Student: The target is the Planctomycetota nucleoid-associated protein CMJ51_06285: MFDALKGMAGLGGLMKDLPKIKERLERAKAELAEMTVEAEVGGGAVKAIADGTMRIRAVHIDPAMMSVLVADGEGQDRAMAEDLVASAVNAALTRAQDMIGAHLQEAAGELGIPLPPGGLPGLI

The starting nanobody, numbered sequentially along its chain, is: DVQLVESGGGLVHPGGSLRLSCAASGRTDSINTMGWFRQAPGKDREFVAAITLSDGTKYYADSVQGRFTISRDNDKNSVYLQMNSLKPEDTAVYYCAAHVPDWFSFKPKRYSYWGRGTQVTVSS

Predicted complex (target, then binder):
Amino acid sequence: MFDALKGMAGLGGLMKDLPKIKERLERAKAELAEMTVEAEVGGGAVKAIADGTMRIRAVHIDPAMMSVLVADGEGQDRAMAEDLVASAVNAALTRAQDMIGAHLQEAAGELGIPLPPGGLPGLI
Amino acid sequence: DVQLVESGGGLVHPGGSLRLSCAASGRTDSINTMGWFRQAPGKDREFVAAITLSDGTKYYADSVQGRFTISRDNDKNSVYLQMNSLKPEDTAVYYCAAHVPDWFSFKPKRYSYWGRGTQVTVSS
């Protein structure tokens, strides 16, 4: 049995396999929804968890940092704590993007289709 | 070449905990990712957790996120899996695996080195 690139001669064979290619890539995206990645900043003060659909599953804030966030103190300290939370979220999303790109590249390789290294910037 | 040896499996009641260890030996300077897979009887080997050795990024299957924690000891080339809140569906042979490329994959075929496995049984 031929795959899209291995056993097919010419472009006509690839065009006939487009529905299978789409289905495999959609399945690869569904597989990513079952995967998570973590990132932390501030020496563990804030940790964020993202999944393979680019959603944040959780943010964990160290109790000392939480005290800064709820304190009625200077806005500079609160703003810095808020910046660490944003940094953790952004780091987790960056790592999720890398995970998604690697998995989609592996799925494309199974079909014999080249994908740019690092995936397609801005699409995931 | 690289050898991986798992330990720490056993029988535990539901809700219990186990800690699996994996020691890597040999030419370990080429390994960039280590992780855990599991295989229940009659099922395919499935991803559990992985850690990239360069930056410590941790990846989990959704089914274990929040219950399992992967960690490493760089001084001993060891990776651990702390398994809390164990359920009967966690019953499987757990395999340590190592991956040379500097990117994450949850596909067993991308991992070049494998341990022999350790049995984890969660039963009433």
């Amino acid at each position: 049995m031929f795959d899209a690139l291995k056993g097919m001669a010419g472009l006509g064979g690839l065009m006939k396999d487009l529905p299978k290619i789409k289905e495999r890539l959609e399945r690869a995206k569904a597989e990513l929804a079952e995967m998570t990645v973590e990132a932390e900043v501030g020496g563990g003060a804030v940790k964020a968890i993202a999944d393979g659909t680019m959603r944040i599953r959780a943010v964990h804030i160290d109790p000392a940092m939480m005290s800064v966030l709820v304190a009625d103190g200077e806005g500079q300290d609160r703003a810095m704590a808020e910046d660490l939370v944003a940094s953790a979220v952004n780091a987790a999303l960056t790592r999720a993007q890398d995970m998604i790109g690697a998995h989609l590249q592996e799925a494309a390789g199974e079909l014999g289709i080249p994908l740019p290294p690092g995936g397609l910037p801005g699409l995931i | 070449d690289v050898q991986l040896v798992e330990s720490g499996g056993g029988l535990v009641h539901p809700g219990g905990s186990l800690r699996l260890s994996c020691a890597a030996s040999g030419r370990t300077d080429s390994i960039n990712t280590m992780g855990w897979f599991r295989q229940a009887p009659g099922k395919d080997r499935e991803f559990v957790a992985a850690i990239t050795l360069s930056d410590g990024t941790k990846y989990y299957a959704d089914s274990v996120q929040g219950r399992f924690t992967i960690s490493r000891d760089n001084d001993k080339n060891s990776v651990y899996l702390q398994m809390n809140s164990l359920k009967p569906e966690d019953t499987a042979v757990y395999y340590c695996a190592a991956h040379v490329p500097d990117w994450f994959s949850f596909k067993p075929k991308r991992y070049s080195y494998w341990g022999r496995g350790t049995q984890v049984t969660v039963s009433s």

Tutor: All structures and outcomes here come from computational prediction, not measurement.

Student: In the binder's CDR3, Phe104 rests against the target's Met99. Is the F104S variant predicted to bind less well than the starting design?

Tutor: Yes, much weaker binding is predicted, and no reliable pose emerges. A small, polar serine probably cannot replace the hydrophobic surface that the ring offers to methionine.

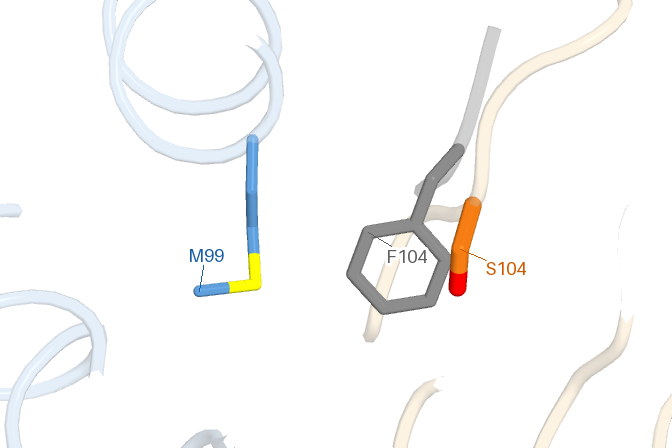
F104S beside target Met99, laid onto the earlier pose, with the old side chain gray, the new one orange and target residues blue. Each close-up shows one of several predicted models, with close polar atoms joined by dashes; the discussion ignores those that don't recur across predictions.

Student: The binder's Lys58, in CDR2, forms a backbone-to-backbone hydrogen bond with the target's Glu38. Does K58M impair predicted binding?

Tutor: Yes, predicted binding is badly impaired, with no convincing placement. Methionine has the same backbone, so that bond does not explain it. Losing a positive charge near the glutamate might contribute.

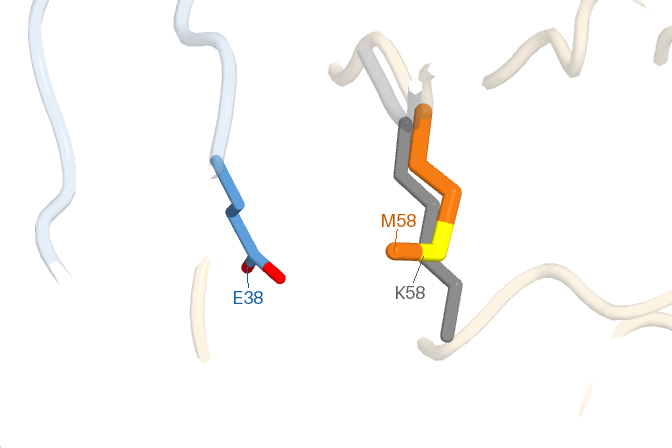
K58M with target Glu38.

Student: Pro101, in CDR3, has no steady contact with the target. Should the P101A variant be expected to bind worse?

Tutor: No, it is predicted to bind far better, and it becomes the incumbent. Alanine makes no steady contact either, so contacts cannot account for the gain. Removing proline's backbone constraint may let the loop settle more favorably.

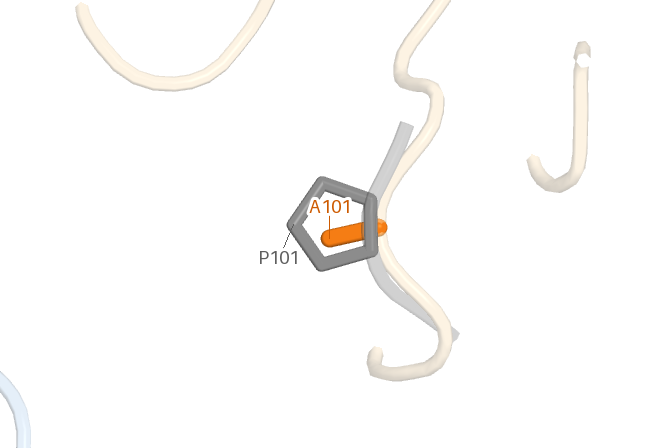
P101A, with no target residue close enough to draw.

Student: Next come S105R, K107R and R110Y together, in CDR3. Ser105 grazes the target's Glu106. Lys107 lies against that glutamate and forms a salt bridge with target Glu31, but sits near the target's like-charged Arg24. Arg110 packs and pairs with Glu106. Is this variant predicted to bind worse?

Tutor: Yes, far worse in the prediction, which finds no dependable pose. Larger side chains may crowd the area around Glu106, and tyrosine cannot keep the salt bridge, but no single substitution can be blamed.

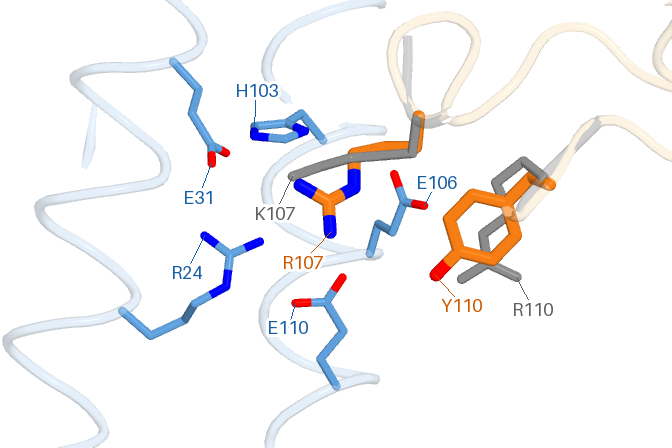
K107R and R110Y, laid onto the earlier pose, near target Arg24, Glu31, His103, Glu106 and Glu110.

Student: The binder's Phe106 lies across target Glu31, Leu32, Met35 and His103. What's F106P likely to do to predicted binding?

Tutor: Likely diminish it greatly, as the model no longer places the binder with confidence. Proline presumably covers too little of this patch and may also distort CDR3.

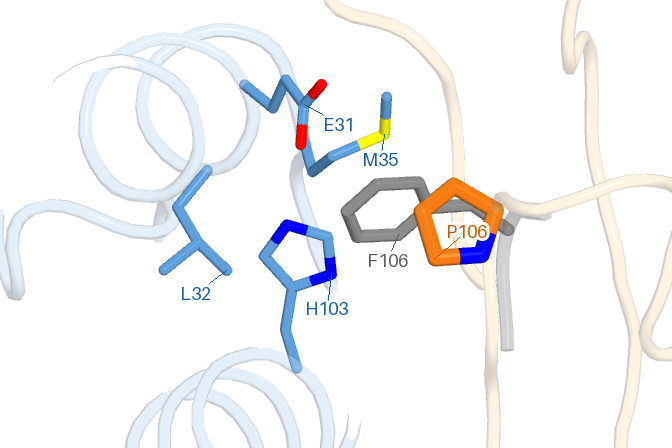
F106P, laid onto the earlier pose, with target Glu31, Leu32, Met35 and His103.

Student: In CDR2, Thr57 packs and hydrogen-bonds with target Arg95, while Tyr59 covers Val37 and Met99. In CDR3, Lys109 forms a salt bridge with target Glu110. Is weaker binding expected from T57D, Y59W and K109H together?

Tutor: Yes, far weaker binding is expected, without a trustworthy pose. Aspartate could in principle pair with Arg95, but tryptophan may be too large for the tyrosine's site, and histidine is mostly uncharged. Their effects cannot be separated.

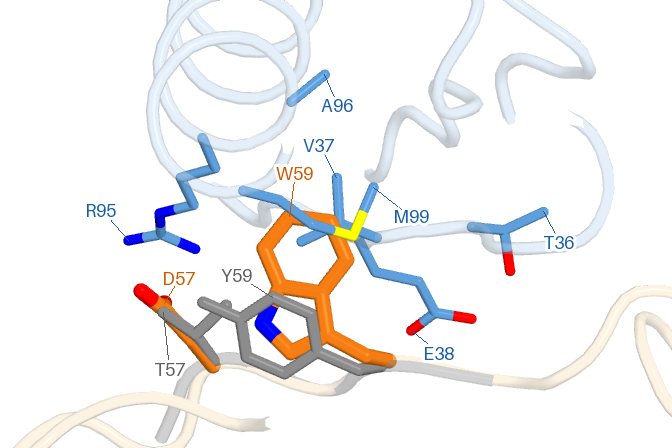
Y59W and T57D, laid onto the earlier pose, near target Val37, Glu38, Arg95 and Met99.

Student: Trp103, in CDR3, leans on the target's Ala102. Does W103R impair predicted binding?

Tutor: No, predicted binding stays about the same, and the incumbent is retained. Arginine lies against Ala102 and also target Gln105. Its long side chain seems an adequate stand-in, suggesting that this spot does not need an aromatic ring.

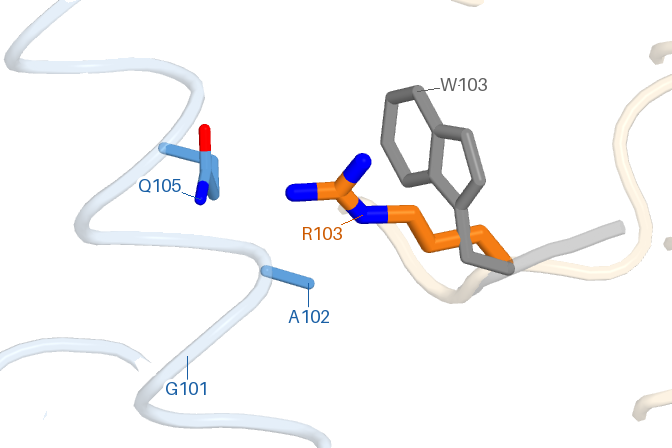
W103R with target Gly101, Ala102 and Gln105.

Student: Now W103R comes with K107G and R110S. Trp103 touches target Ala102, Lys107 sits among Arg24, Glu31 and Glu106, and Arg110 pairs with Glu106. Should this variant be expected to bind worse than the incumbent?

Tutor: No, it is predicted to bind better, and all three substitutions are carried forward. Arg103 brushes target Ala102 and Gln105, Gly107 just reaches Glu106, and Ser110 hydrogen-bonds to that glutamate. The binder's Phe104 gains contact with Met35, while its Phe47 loses Met35, Phe106 loses Leu32, and Lys109 loses its salt bridge.

Since W103R alone changed little, the gain plausibly involves the other two, though neither is isolated. Smaller residues may let the loop reseat, and glycine removes the repulsion from Arg24.

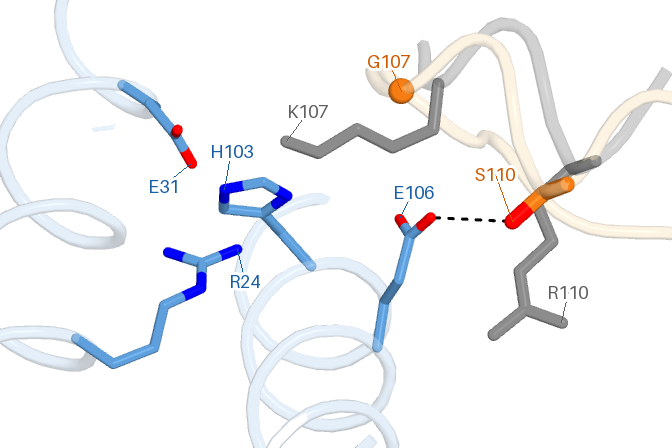
K107G and R110S with target Arg24, Glu31, His103 and Glu106.

Student: The binder's Phe104 now touches target Met35 and Met99, while Gly107 grazes Glu106 and Ser110 hydrogen-bonds to it. Are F104L, G107D and S110A together going to weaken predicted binding?

Tutor: Yes, severely, according to the prediction, and the pose becomes uncertain. Leucine offers less surface than the ring, aspartate brings negative charge near a glutamate, and alanine lacks the hydroxyl. Any of these could contribute.

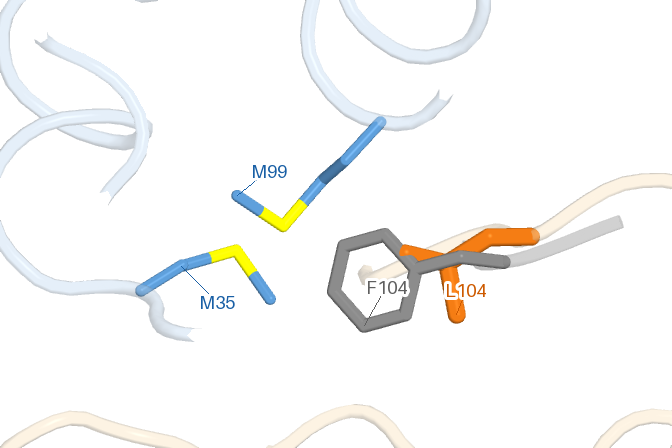
F104L with target Met35 and Met99.

Student: In the incumbent, Phe106 sits against target Met35 and His103. What's F106V likely to do?

Tutor: Likely diminish predicted binding a great deal. Valine still reaches both residues, and the framework's Gln65 gains a hydrogen bond to target Thr36. Touching the same partners seems insufficient, probably because a short, branched side chain covers them less fully than a flat ring.

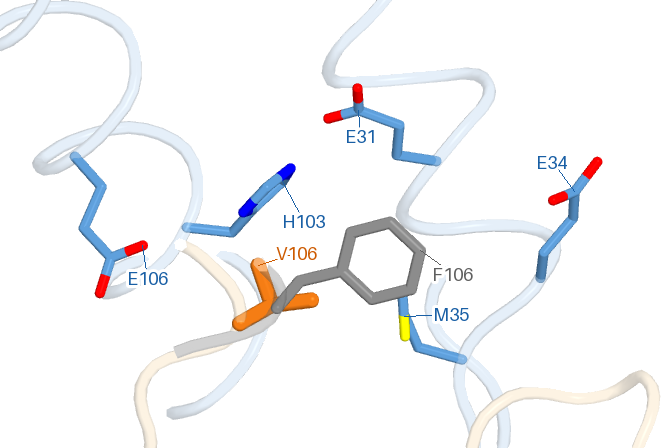
F106V with target Glu31, Glu34, Met35, His103 and Glu106.

Student: The binder's Thr57 now simply rests on target Arg95. Is the T57W variant expected to bind less well?

Tutor: Yes, much poorer binding is predicted, with no well-defined pose. Tryptophan can stack on arginine, but here there may be no room for it beside the target's strand.

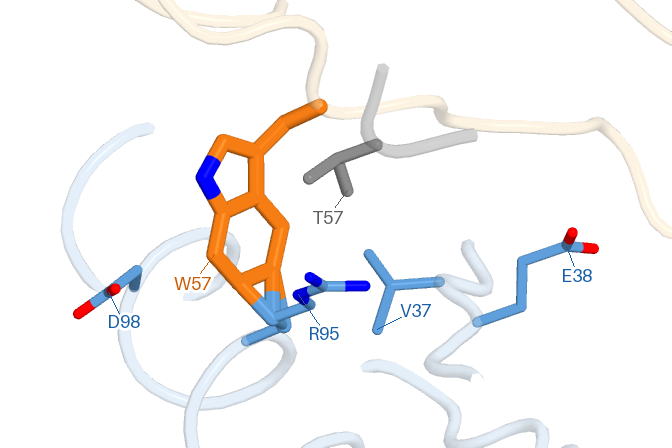
T57W with target Val37, Glu38, Arg95 and Asp98.

Student: Does T57I, at that same contact with target Arg95, impair predicted binding?

Tutor: Yes, predicted binding falls sharply. Isoleucine still meets Arg95, and the binder's Gly107 gains a backbone hydrogen bond to target Glu106, so the contacts do not explain the drop. Taken with the tryptophan result, it suggests that this charged neighborhood suits a small, polar side chain.

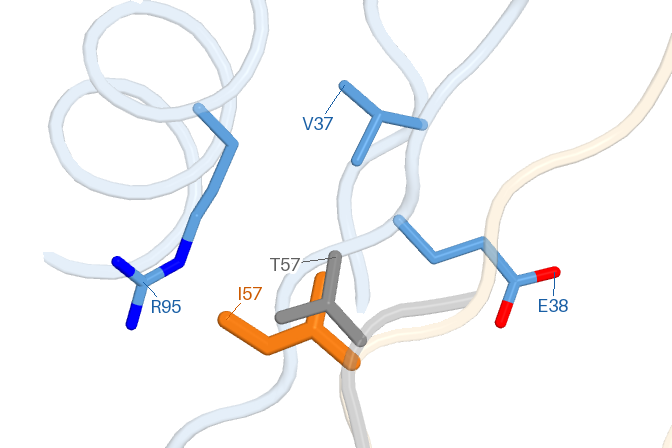
T57I with target Val37, Glu38 and Arg95.

Student: The binder's Gly107 makes only a glancing contact with target Glu106. Should the G107E variant be expected to bind worse?

Tutor: Yes, far worse than the incumbent by prediction, and no credible pose is found. Target Arg24 might offer a partner, but Glu106 and Glu110 are also nearby and could repel the new charge. That would fit the earlier variant containing G107D, though losing glycine's flexibility may matter too.

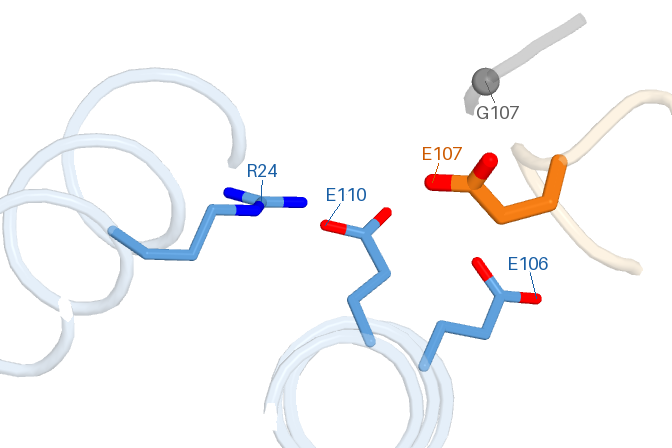
G107E with target Arg24, Glu106 and Glu110.

Student: Returning to the binder's Phe106, against target Met35 and His103, is the F106W variant predicted to bind worse?

Tutor: No, it is predicted to bind better, and it becomes the incumbent. Tryptophan keeps both contacts and extends to target Glu31 and Glu34. The larger ring system probably covers more of this helical surface, consistent with the losses for valine and proline.

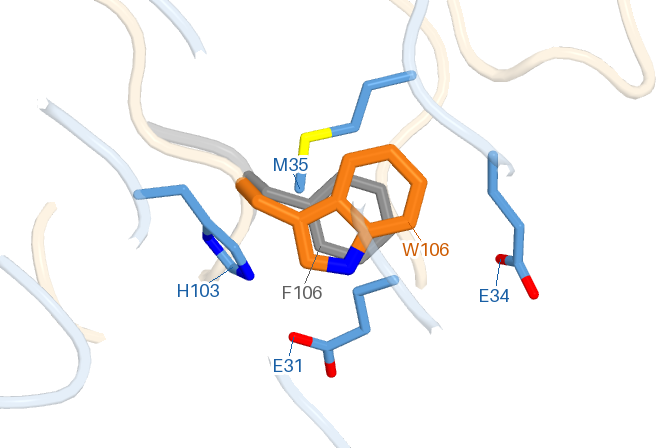
F106W with target Glu31, Glu34, Met35 and His103.

Student: In CDR3, Arg103 brushes target Ala102, Trp106 spans Glu31, Glu34, Met35 and His103, and Ser112 has no steady contact. What are R103K, W106P and S112D likely to do together?

Tutor: Likely diminish predicted binding greatly. Lys103 still brushes Ala102 and Asp112 makes no steady contact, but Pro106 reaches only Met35 and His103, and the binder's Phe104 loses Met35. Hydrogen bonds gained from Thr57 to target Arg95, and from Gln65 to Thr36 and Glu38, apparently do not compensate. Proline is the natural suspect given F106P, although this variant does not isolate it.

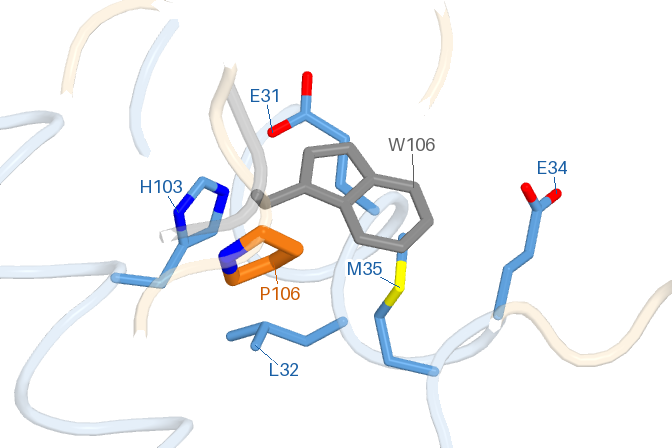
W106P with target Glu31, Leu32, Glu34, Met35 and His103.

Student: Which design is best overall?

Tutor: The one carrying P101A, W103R, F106W, K107G and R110S. It has a confidently modelled interface and is predicted to bind far better than the start.

Its sequence is: DVQLVESGGGLVHPGGSLRLSCAASGRTDSINTMGWFRQAPGKDREFVAAITLSDGTKYYADSVQGRFTISRDNDKNSVYLQMNSLKPEDTAVYYCAAHVADRFSWGPKSYSYWGRGTQVTVSS

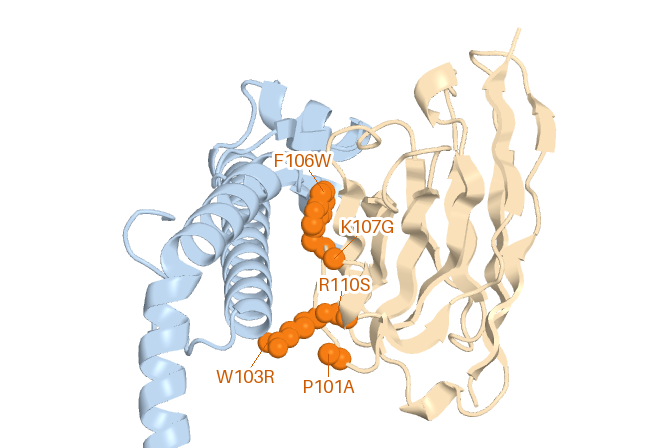
The final complex, with the target pale blue, the binder pale orange and side chains that differ from the start as orange spheres.

Student: What does this target want from a binder?

Tutor: The predictions favor aromatic cover over its methionines: the binder's Phe104 on Met35 and Met99, Tyr59 on Val37 and Met99, and a broad ring at 106, preferably tryptophan, across Met35, His103 and the neighboring glutamates.

Alongside, the backbones of the binder's Lys58, Tyr60 and Asp62 hydrogen-bond to target Glu38, Thr36 and Glu34, respectively. Asp62 also forms a salt bridge with target Arg57, and Gln65 rests on Thr36 and Ile49. The framework contacts of Tyr60, Asp62 and Gln65 persist, though no substitution tests them.

In CDR3, the predictions favor alanine over proline at 101, accept tryptophan or arginine at 103, and support glycine at 107 combined with serine at 110, whose hydroxyl joins Ser105 in bonding to target Glu106. They argue against shrinking the rings at 104 or 106, placing an acidic residue at 107, swapping Lys58 for methionine, or replacing Thr57 with something larger and hydrophobic.